A methionine on a beta strand, flanked in sequence by a leucine and a phenylalanine, is the landmark of our site. The target is a type III secretion system chaperone from a Gammaproteobacteria bacterium. Our 63-residue minibinder pairs a strand of its own with that strand and lays a helix alongside. Every structure and outcome here is a computational estimate, and none has been measured.

Target sequence: MSQSVMENILAEFGASIGIPDLRPDAEQRCNLMFDDVAVSFELGGGDGSLYIYSLLGDVPETGAEAAYADLLGANYSFGGTGGSTLSVDPRTGGIVLIREERLEALRLPTFEAVVQDFVNVAEQWMNRIRKGEFGGPGDEVPEDPEPPGTPMMRV

Starting binder: RLYAVLSEESLERIRERIREYFEFPNGAVDEEDVEEAMALVREGAGLRRLEDRNVYVIPIPPR

Predicted structure:
């Protein structure tokens, strides 16, 4: 059952990072914050999907054309989104990063990697949006997130 | 043991992000929900990590 699979992966994930009893709420949602990056996890409507999404900011009132071009360019290359989709809520102007994962394929190491990549991409776009950095010479979007710095080697 | 304590500047930045996130769906936020989330952030500071990032559980406010 998709609900129990989500519960299990969240419990395993929470245990791996020191959060006991991490579980979704009654509406099958879970909100986490990774430093200042808020991320939501939400069970799809019984189709075995897990949605991972984050509000990144708003389309600027000035220079919106350049912002849309950069967002579309990032989606085209996949290199700028790391397997996620950038979308704009047409009612609010909110820019959202969304990623869908198949629950049946998730295991803890893969889930951790997906979350790390997602948070890195989201953080880079949040910073770019906040600074208004659209339409520059490098229409190239942020690269796929690099792993966090190499863990210290044990001597 | 003593755990790392976030600076007041960092806490205010986190509070503003939480408020923005809670407002996103419908343009309204209950400050009591923001304060509940901030209590969880303070409790978890320095204890829960994914790689080099602090991780906090934040509540989903009632709709």
């Amino acid at each position: 059952m998709s609900q129990s699979v989500m519960e299990n992966i969240l419990a395993e994930f929470g245990a791996s990072i020191g959060i006991p009893d991490l579980r979704p709420d009654a509406e099958q949602r879970c909100n986490l914050m990774f430093d200042d990056v808020a991320v939501s996890f939400e069970l799809g409507g019984g189709d075995g999907s897990l949605y991972i999404y984050s509000l990144l900011g708003d389309v600027p009132e000035t220079g919106a054309e350049a912002a849309y071009a950069d967002l579309l360019g990032a989606n085209y290359s996949f290199g700028g989104t790391g397997g996620s989709t950038l979308s704009v809520d047409p009612r609010t102007g909110g820019i959202v990063l969304i990623r869908e994962e198949r629950l049946e394929a998730l295991r803890l190491p893969t889930f951790e990697a997906v979350v790390q990549d997602f948070v890195n991409v989201a953080e880079q776009w949040m910073n770019r949006i906040r600074k208004g950095e659209f339409g520059g010479p490098g229409d190239e979007v942020p690269e796929d997130p690099e792993p966090p710095g190499t863990p210290m080697m044990r001597v | 043991r003593l755990y790392a304590v976030l600076s007041e500047e960092s806490l205010e930045r986190i509070r503003e992000r939480i408020r923005e996130y809670f407002e996103f769906p419908n343009g309204a936020v209950d400050e009591e929900d923001v304060e509940e989330a901030m209590a969880l952030v303070r409790e978890g500071a320095g204890l829960r990590r994914l790689e080099d990032r602090n991780v906090y559980v934040i509540p989903i406010p009632p709709r």

Each trial alters the incumbent, meaning the best binder so far.

## Trial 1: Positions 53 and 57

We begin with p.Arg53Tyr and p.Val57Asn, both on the binder's second strand. Arg53 forms a salt bridge with target Glu123 and a hydrogen bond with Asn120, while Val57 rests against target Ile19 and Leu32. Due to this pair, the predicted interaction is undermined, and no reliable pose emerges. Losing a charge or putting an amide among hydrocarbons could each hurt, and we cannot separate them.

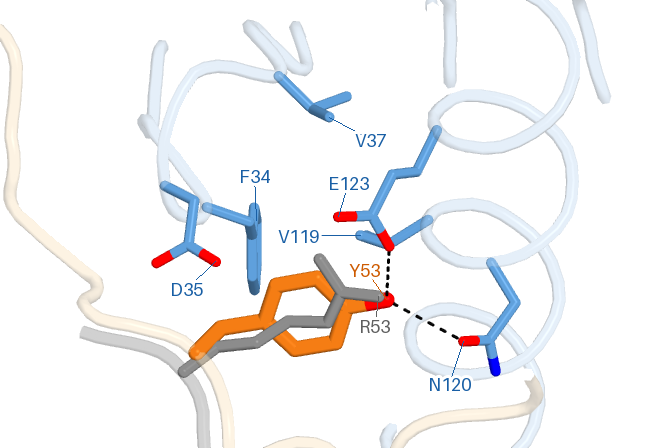
p.Arg53Tyr near target Asp35, Asn120 and Glu123, with the old side chain gray, the new one orange and target residues blue. Dashes in these pictures mark polar contacts in a single prediction; the text follows the consensus of the predictions, so the two can differ.

## Trial 2: Position 50

Next comes p.Leu50His, on the first strand, where leucine nestles against target Phe13, Ile17, Phe34 and Gln116. Set against the incumbent, the variant's predicted binding is inferior. Its placement is uncertain, but a polar ring probably suits this largely hydrophobic pocket poorly.

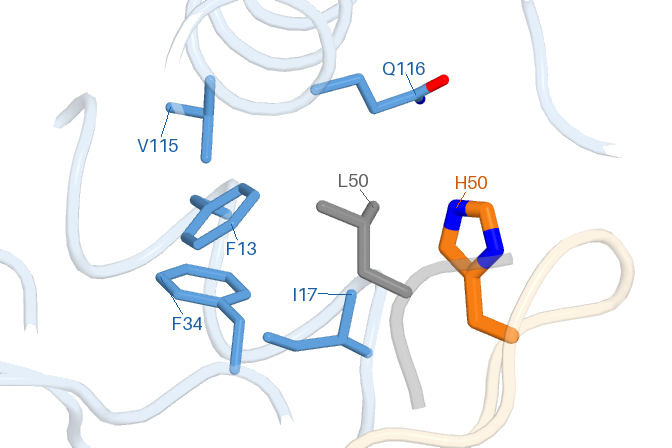
p.Leu50His, overlaid on the earlier pose, near target Phe13, Ile17 and Phe34.

## Trial 3: Position 17

On the binder's first helix we try p.Arg17Gln. The arginine lies against target Met33 and Met126 and hydrogen-bonds to the backbone of Asp36 and Leu55. With glutamine in place, the binder is expected to bind worse. No dependable pose results; perhaps this version of the binder relies on arginine's reach.

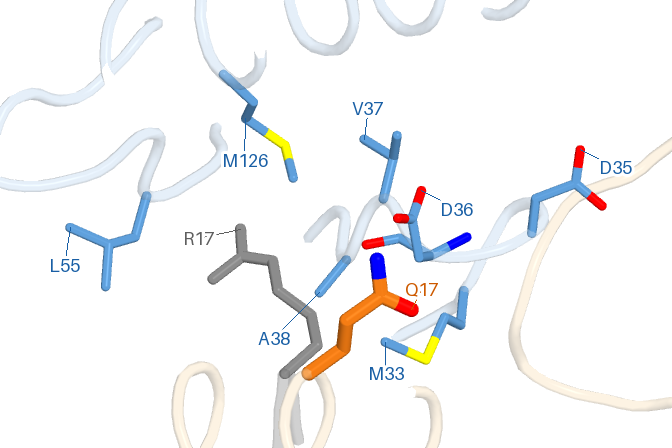
p.Arg17Gln, overlaid on the earlier pose, near target Met33, Asp36, Leu55 and Met126.

## Trial 4: Position 17

The substitution p.Arg17Ala trims that same arginine, with its methionine contacts and backbone bonds, to a methyl group. The prediction places it below the incumbent, again without a trustworthy pose. At this stage, the binder seems to need what the long side chain supplies.

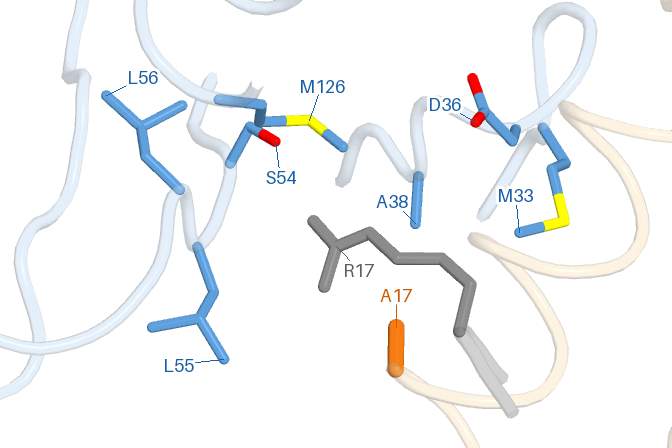
p.Arg17Ala, overlaid on the earlier pose, near target Met33, Asp36, Leu55 and Met126.

## Trial 5: Position 49

Now take p.Arg49His, on the first strand, where arginine only grazes target Ile17. Due to the histidine, the modelled interaction is weakened, and the pose becomes uncertain. So faint an original contact does not explain the loss.

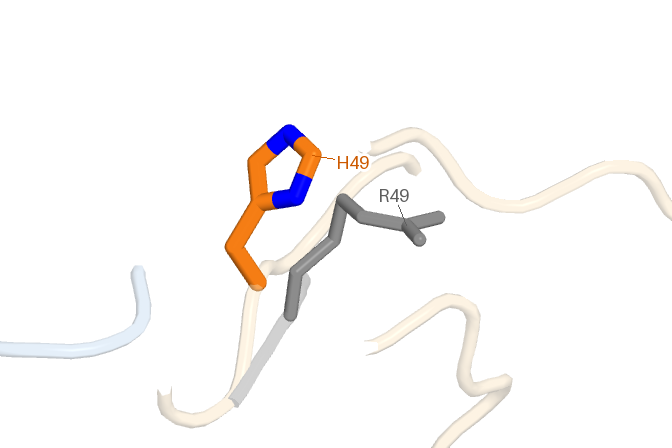
p.Arg49His, overlaid on the earlier pose, with no target residue close enough to draw.

## Trial 6: Position 55

With p.Val55Phe we enlarge a second-strand residue that sits against target Ile17, Leu32 and Phe34. Beside the incumbent, its computed binding is inferior, and the binder has no clear placement. The ring is hydrophobic, but probably too bulky for the space between the paired strands and the target's helix.

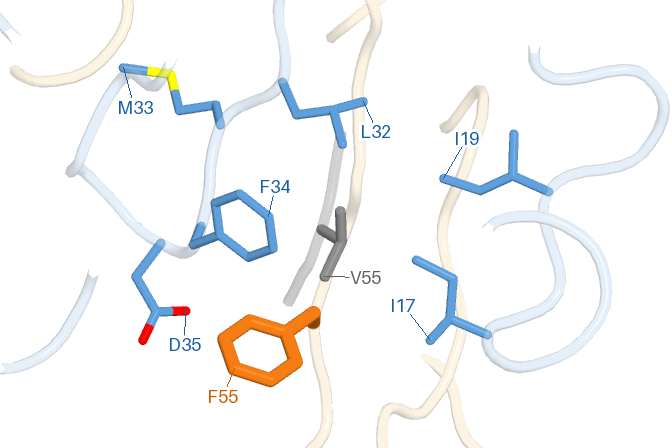
p.Val55Phe, overlaid on the earlier pose, near target Ile17, Leu32 and Phe34.

## Trial 7: Position 24

Back on the helix, p.Phe24Trp replaces a ring that touches target Leu55 and Val96. With tryptophan in place, the binder is predicted to bind far better, and this becomes the incumbent.

The indole keeps both contacts, reaches target Tyr53 and Thr92, and hydrogen-bonds to Asp89, although binder Leu50 loses touch with target Ile17. The likely advantage is that tryptophan covers more surface while offering a ring NH to a carboxylate, which phenylalanine cannot do.

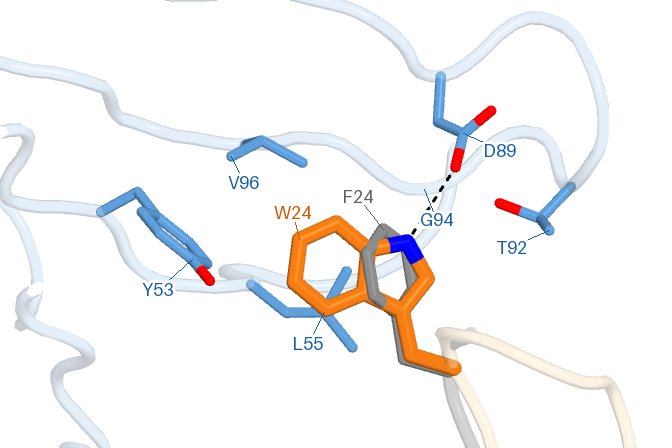
p.Phe24Trp among target Tyr53, Leu55, Asp89, Thr92 and Val96.

## Trial 8: Position 59

In the loop after the second strand, p.Pro59Thr replaces a proline that just brushes target Asn31. The calculation ranks it below the incumbent. Threonine makes no lasting contact, and binder Ile60 lets go of target Arg29 and Cys30, though some packing is gained elsewhere. Proline's rigidity may help position this loop.

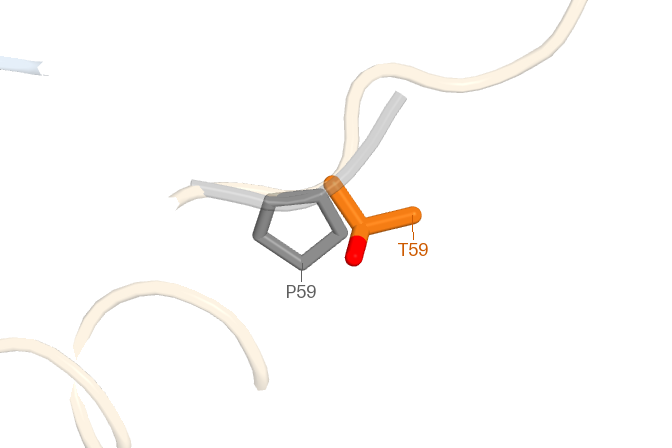
p.Pro59Thr, with no target residue close enough to draw.

## Trial 9: Position 50

We turn to p.Leu50Asn, with the leucine now touching target Phe13, Phe34 and Gln116. Due to this substitution, the predicted interaction is severely undermined, and no credible pose remains. Asparagine is near leucine in size but polar, so, taken with histidine, it suggests that the pocket prefers hydrocarbon.

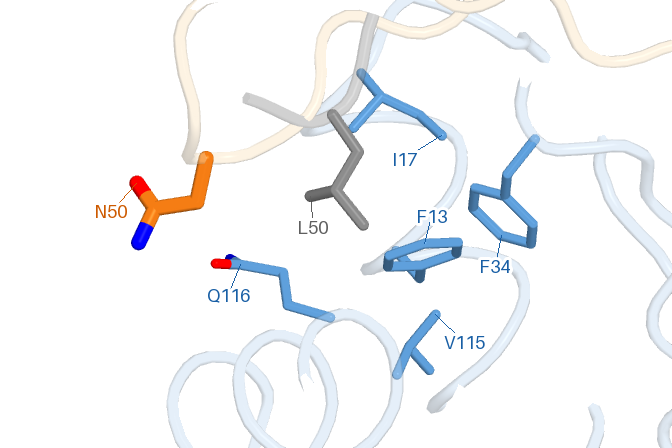
p.Leu50Asn, overlaid on the earlier pose, near target Phe13, Phe34 and Gln116.

## Trial 10: Position 57

Consider p.Val57Tyr, at the valine lying against target Ile19 and Leu32. Compared with the incumbent, its modelled binding is inferior. Tyrosine keeps target Leu32 and reaches Leu22 but gives up Ile19, while binder Arg48 and Leu50 pick up contacts. Those additions do not rescue it, perhaps because a compact side chain fits here more snugly.

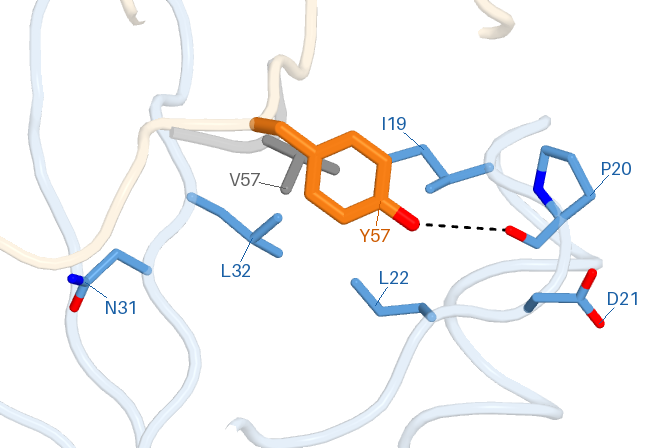
p.Val57Tyr near target Ile19, Leu22 and Leu32.

## Trial 11: Position 25

The substitution p.Pro25Leu changes a helix residue with no persistent target contact. With leucine in place, the binder is expected to bind better, and we carry it forward.

Leucine only skims target Tyr53, and contacts shift around binder Ile58 and Ile60. Direct packing explains little. Possibly replacing proline, which lacks a backbone NH, settles the helix beside binder Trp24.

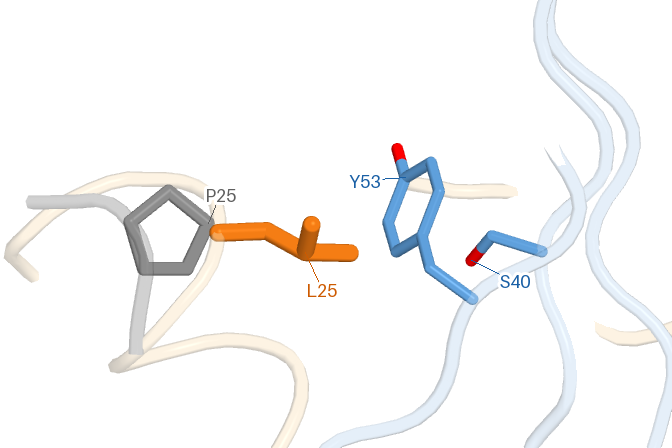
p.Pro25Leu near target Ser40 and Tyr53.

## Trial 12: Positions 48 and 54

Here p.Arg48Tyr and p.Asn54Gln arrive together. Arg48, on the first strand, lies over target Gly18 and Ile19; Asn54, on the second, makes backbone hydrogen bonds with target Asp35. The prediction puts the pair above the incumbent, so both are kept.

Tyr48 extends the packing to target Pro20, Gln54 preserves the backbone bonds, and binder Arg53 gains a salt bridge to target Asp35 while leaving Phe34. Aromatic rings often sit well on prolines, but neither substitution can claim the credit alone.

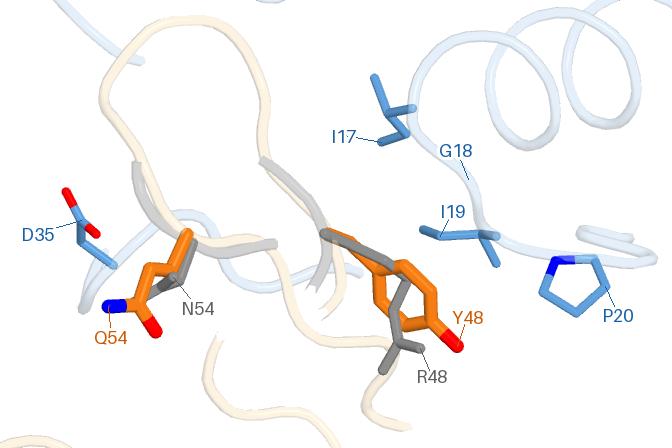
p.Arg48Tyr and p.Asn54Gln near target Gly18, Ile19, Pro20 and Asp35.

## Trial 13: Position 53

Now p.Arg53Asn replaces an arginine that forms salt bridges with target Asp35 and Glu123, hydrogen-bonds to Asn120 and leans on Val119. Due to the asparagine, the computed interaction is greatly weakened, with no convincing pose. A short, neutral amide presumably cannot span this acidic patch or balance its charge. The earlier tyrosine, though not tested alone, fits that reading.

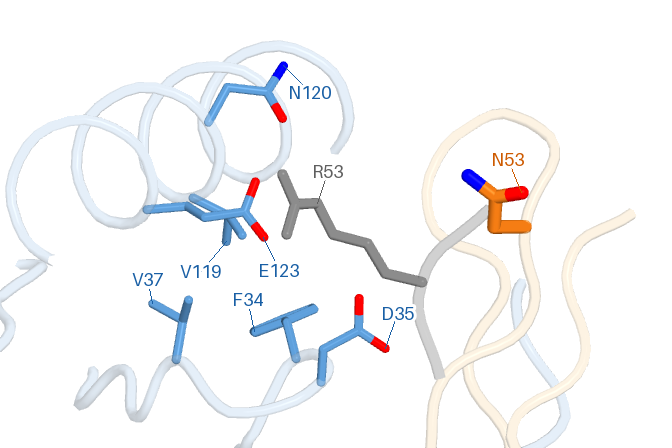
p.Arg53Asn, overlaid on the earlier pose, near target Asp35, Asn120 and Glu123.

## Trial 14: Position 48

With p.Tyr48Met we exchange the ring covering target Gly18, Ile19 and Pro20 for a flexible chain. Set against the incumbent, its predicted binding is inferior. Methionine misses target Pro20, and binder Val57 loses target Leu22, although binder Arg49 and Leu50 gain contacts with target Ile17. A broad, flat side chain seems to suit this loop better than methionine does.

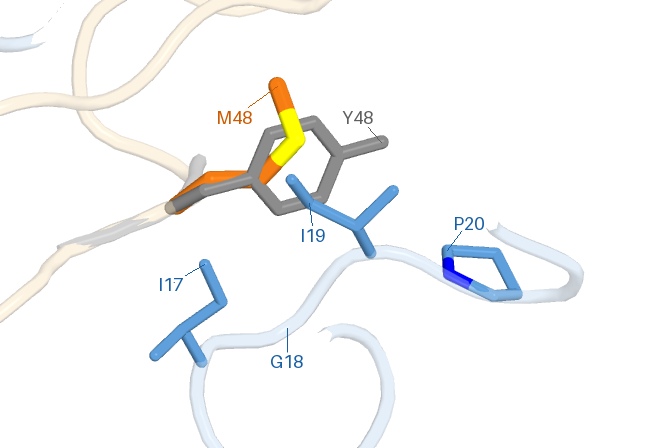
p.Tyr48Met near target Gly18, Ile19 and Pro20.

## Trial 15: Position 21

On the helix, p.Tyr21Asp replaces a ring that touches target Ala38, Ser54 and Leu55 and hydrogen-bonds to Ser40 and the backbone of Tyr53. With aspartate in place, the binder is expected to bind about the same, and the incumbent stays. Aspartate retains target Ala38 and finds a hydrogen bond to Asn31. That may compensate, or the tyrosine may contribute less than its contacts suggest.

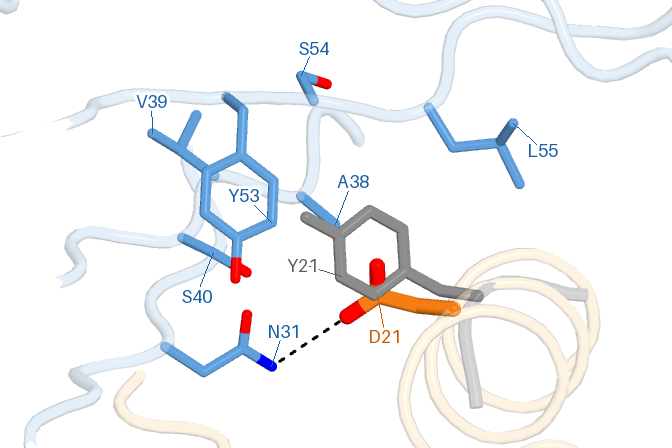
p.Tyr21Asp near target Asn31, Ala38, Ser40 and Tyr53.

## Trial 16: Position 58

Next is p.Ile58Gln, at the end of the second strand, where isoleucine's backbone bonds to target Asn31. The calculation places it level with the incumbent, so isoleucine remains. Glutamine preserves those bonds and touches target Met33. The tolerance probably arises because strand pairing uses main-chain atoms that both residues share.

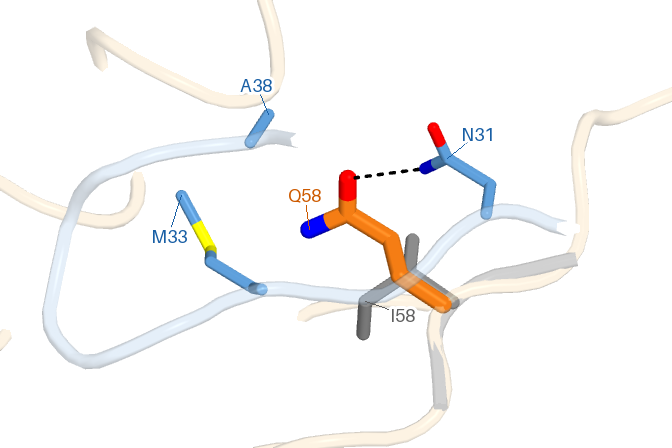
p.Ile58Gln near target Asn31, Met33 and Ala38.

## Trial 17: Position 17

We apply p.Arg17Ala to the present incumbent, whose arginine touches target Met33 and Met126 and bonds to the backbone of Leu55. The predicted interaction is essentially undisturbed, and the substitution is not adopted.

Alanine makes only glancing contact with target Met33 and Asp36. Recall that this same change hurt the starting design. The substitutions accepted since then may anchor the binder well enough to make the arginine dispensable, a reminder that an effect depends on its background.

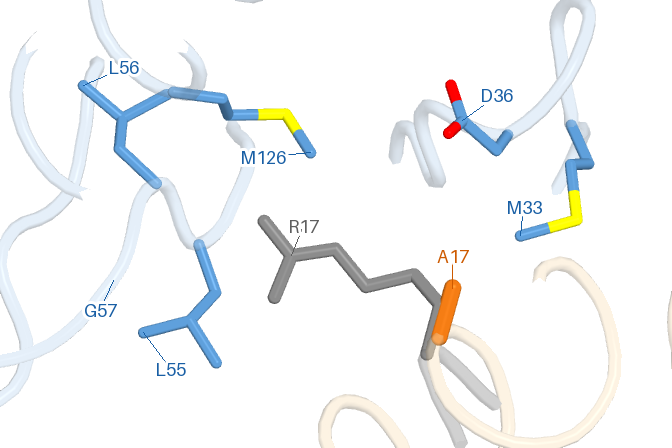
p.Arg17Ala near target Met33, Asp36, Leu55 and Met126.

## Trial 18: Position 17

With p.Arg17Tyr, a ring replaces the same arginine beside target Met33, Met126 and Leu55. Its modelled binding is indistinguishable from the incumbent's, and arginine stays. Tyrosine lies against target Asp36, Val37, Ala38 and Met126 and bonds to the backbone of Ala38 and Leu55. As with alanine, this position apparently no longer limits the interface.

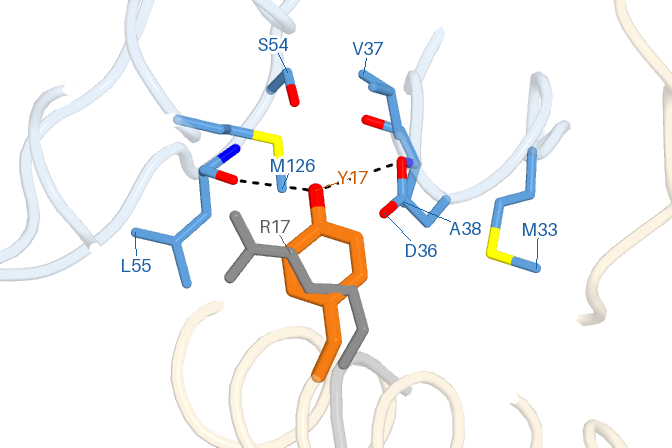
p.Arg17Tyr near target Asp36, Val37, Ala38, Leu55 and Met126.

## Trial 19: Position 56

In p.Tyr56Val, we shrink a second-strand residue that both pairs with target Met33 through its backbone and leans on it. With valine in place, the binder is predicted to bind much the same, so we keep tyrosine. The packing disappears but the backbone bonding survives, suggesting that the main chain matters more here.

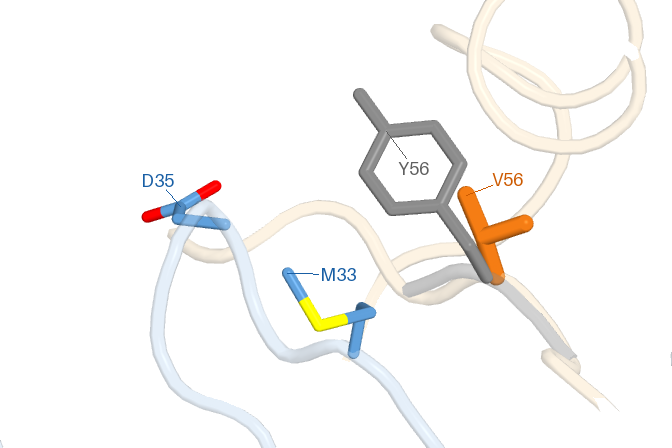
p.Tyr56Val near target Met33 and Asp35.

## What this target wants

The overall best design comes from trial 12 and carries p.Phe24Trp, p.Pro25Leu, p.Arg48Tyr and p.Asn54Gln. It is predicted to bind far better than the start, with a confidently modelled interface.

Final binder: RLYAVLSEESLERIRERIREYFEWLNGAVDEEDVEEAMALVREGAGLYRLEDRQVYVIPIPPR

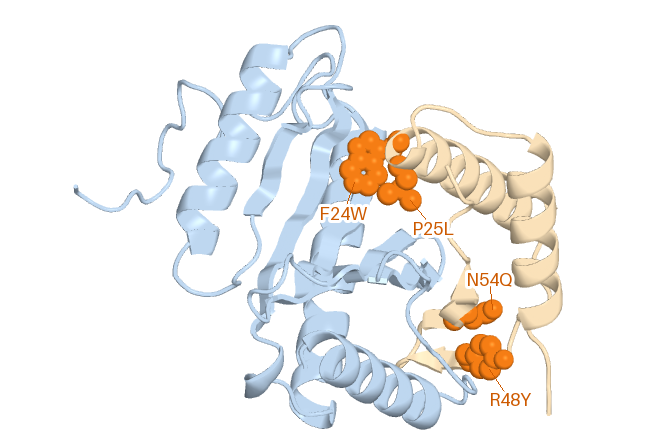
The whole final complex, with the target pale blue, the binder pale orange and side chains that differ from the start as orange spheres.

The predictions favor a binder strand whose backbone pairs with target Asn31, Met33 and Asp35, with some freedom of side chain at binder positions 56 and 58. They favor leucine at 50, against target Phe13 and Phe34, and compact valines at 55 and 57, against Leu32. Position 53 appears to need a long, positive side chain for target Asp35 and Glu123.

On the helix, they favor tryptophan at 24, where it can reach target Asp89, and leucine over proline at 25. Tyrosine beats methionine at 48, over target Pro20. Positions 17 and 21 look tolerant in the improved binder, although 17 is sensitive at the start.

They argue against polar residues at 50, aromatic bulk at 55 or 57, and losing the charge at 53. They also favor leaving binder Arg49 and Pro59 alone, even though both hardly meet the target.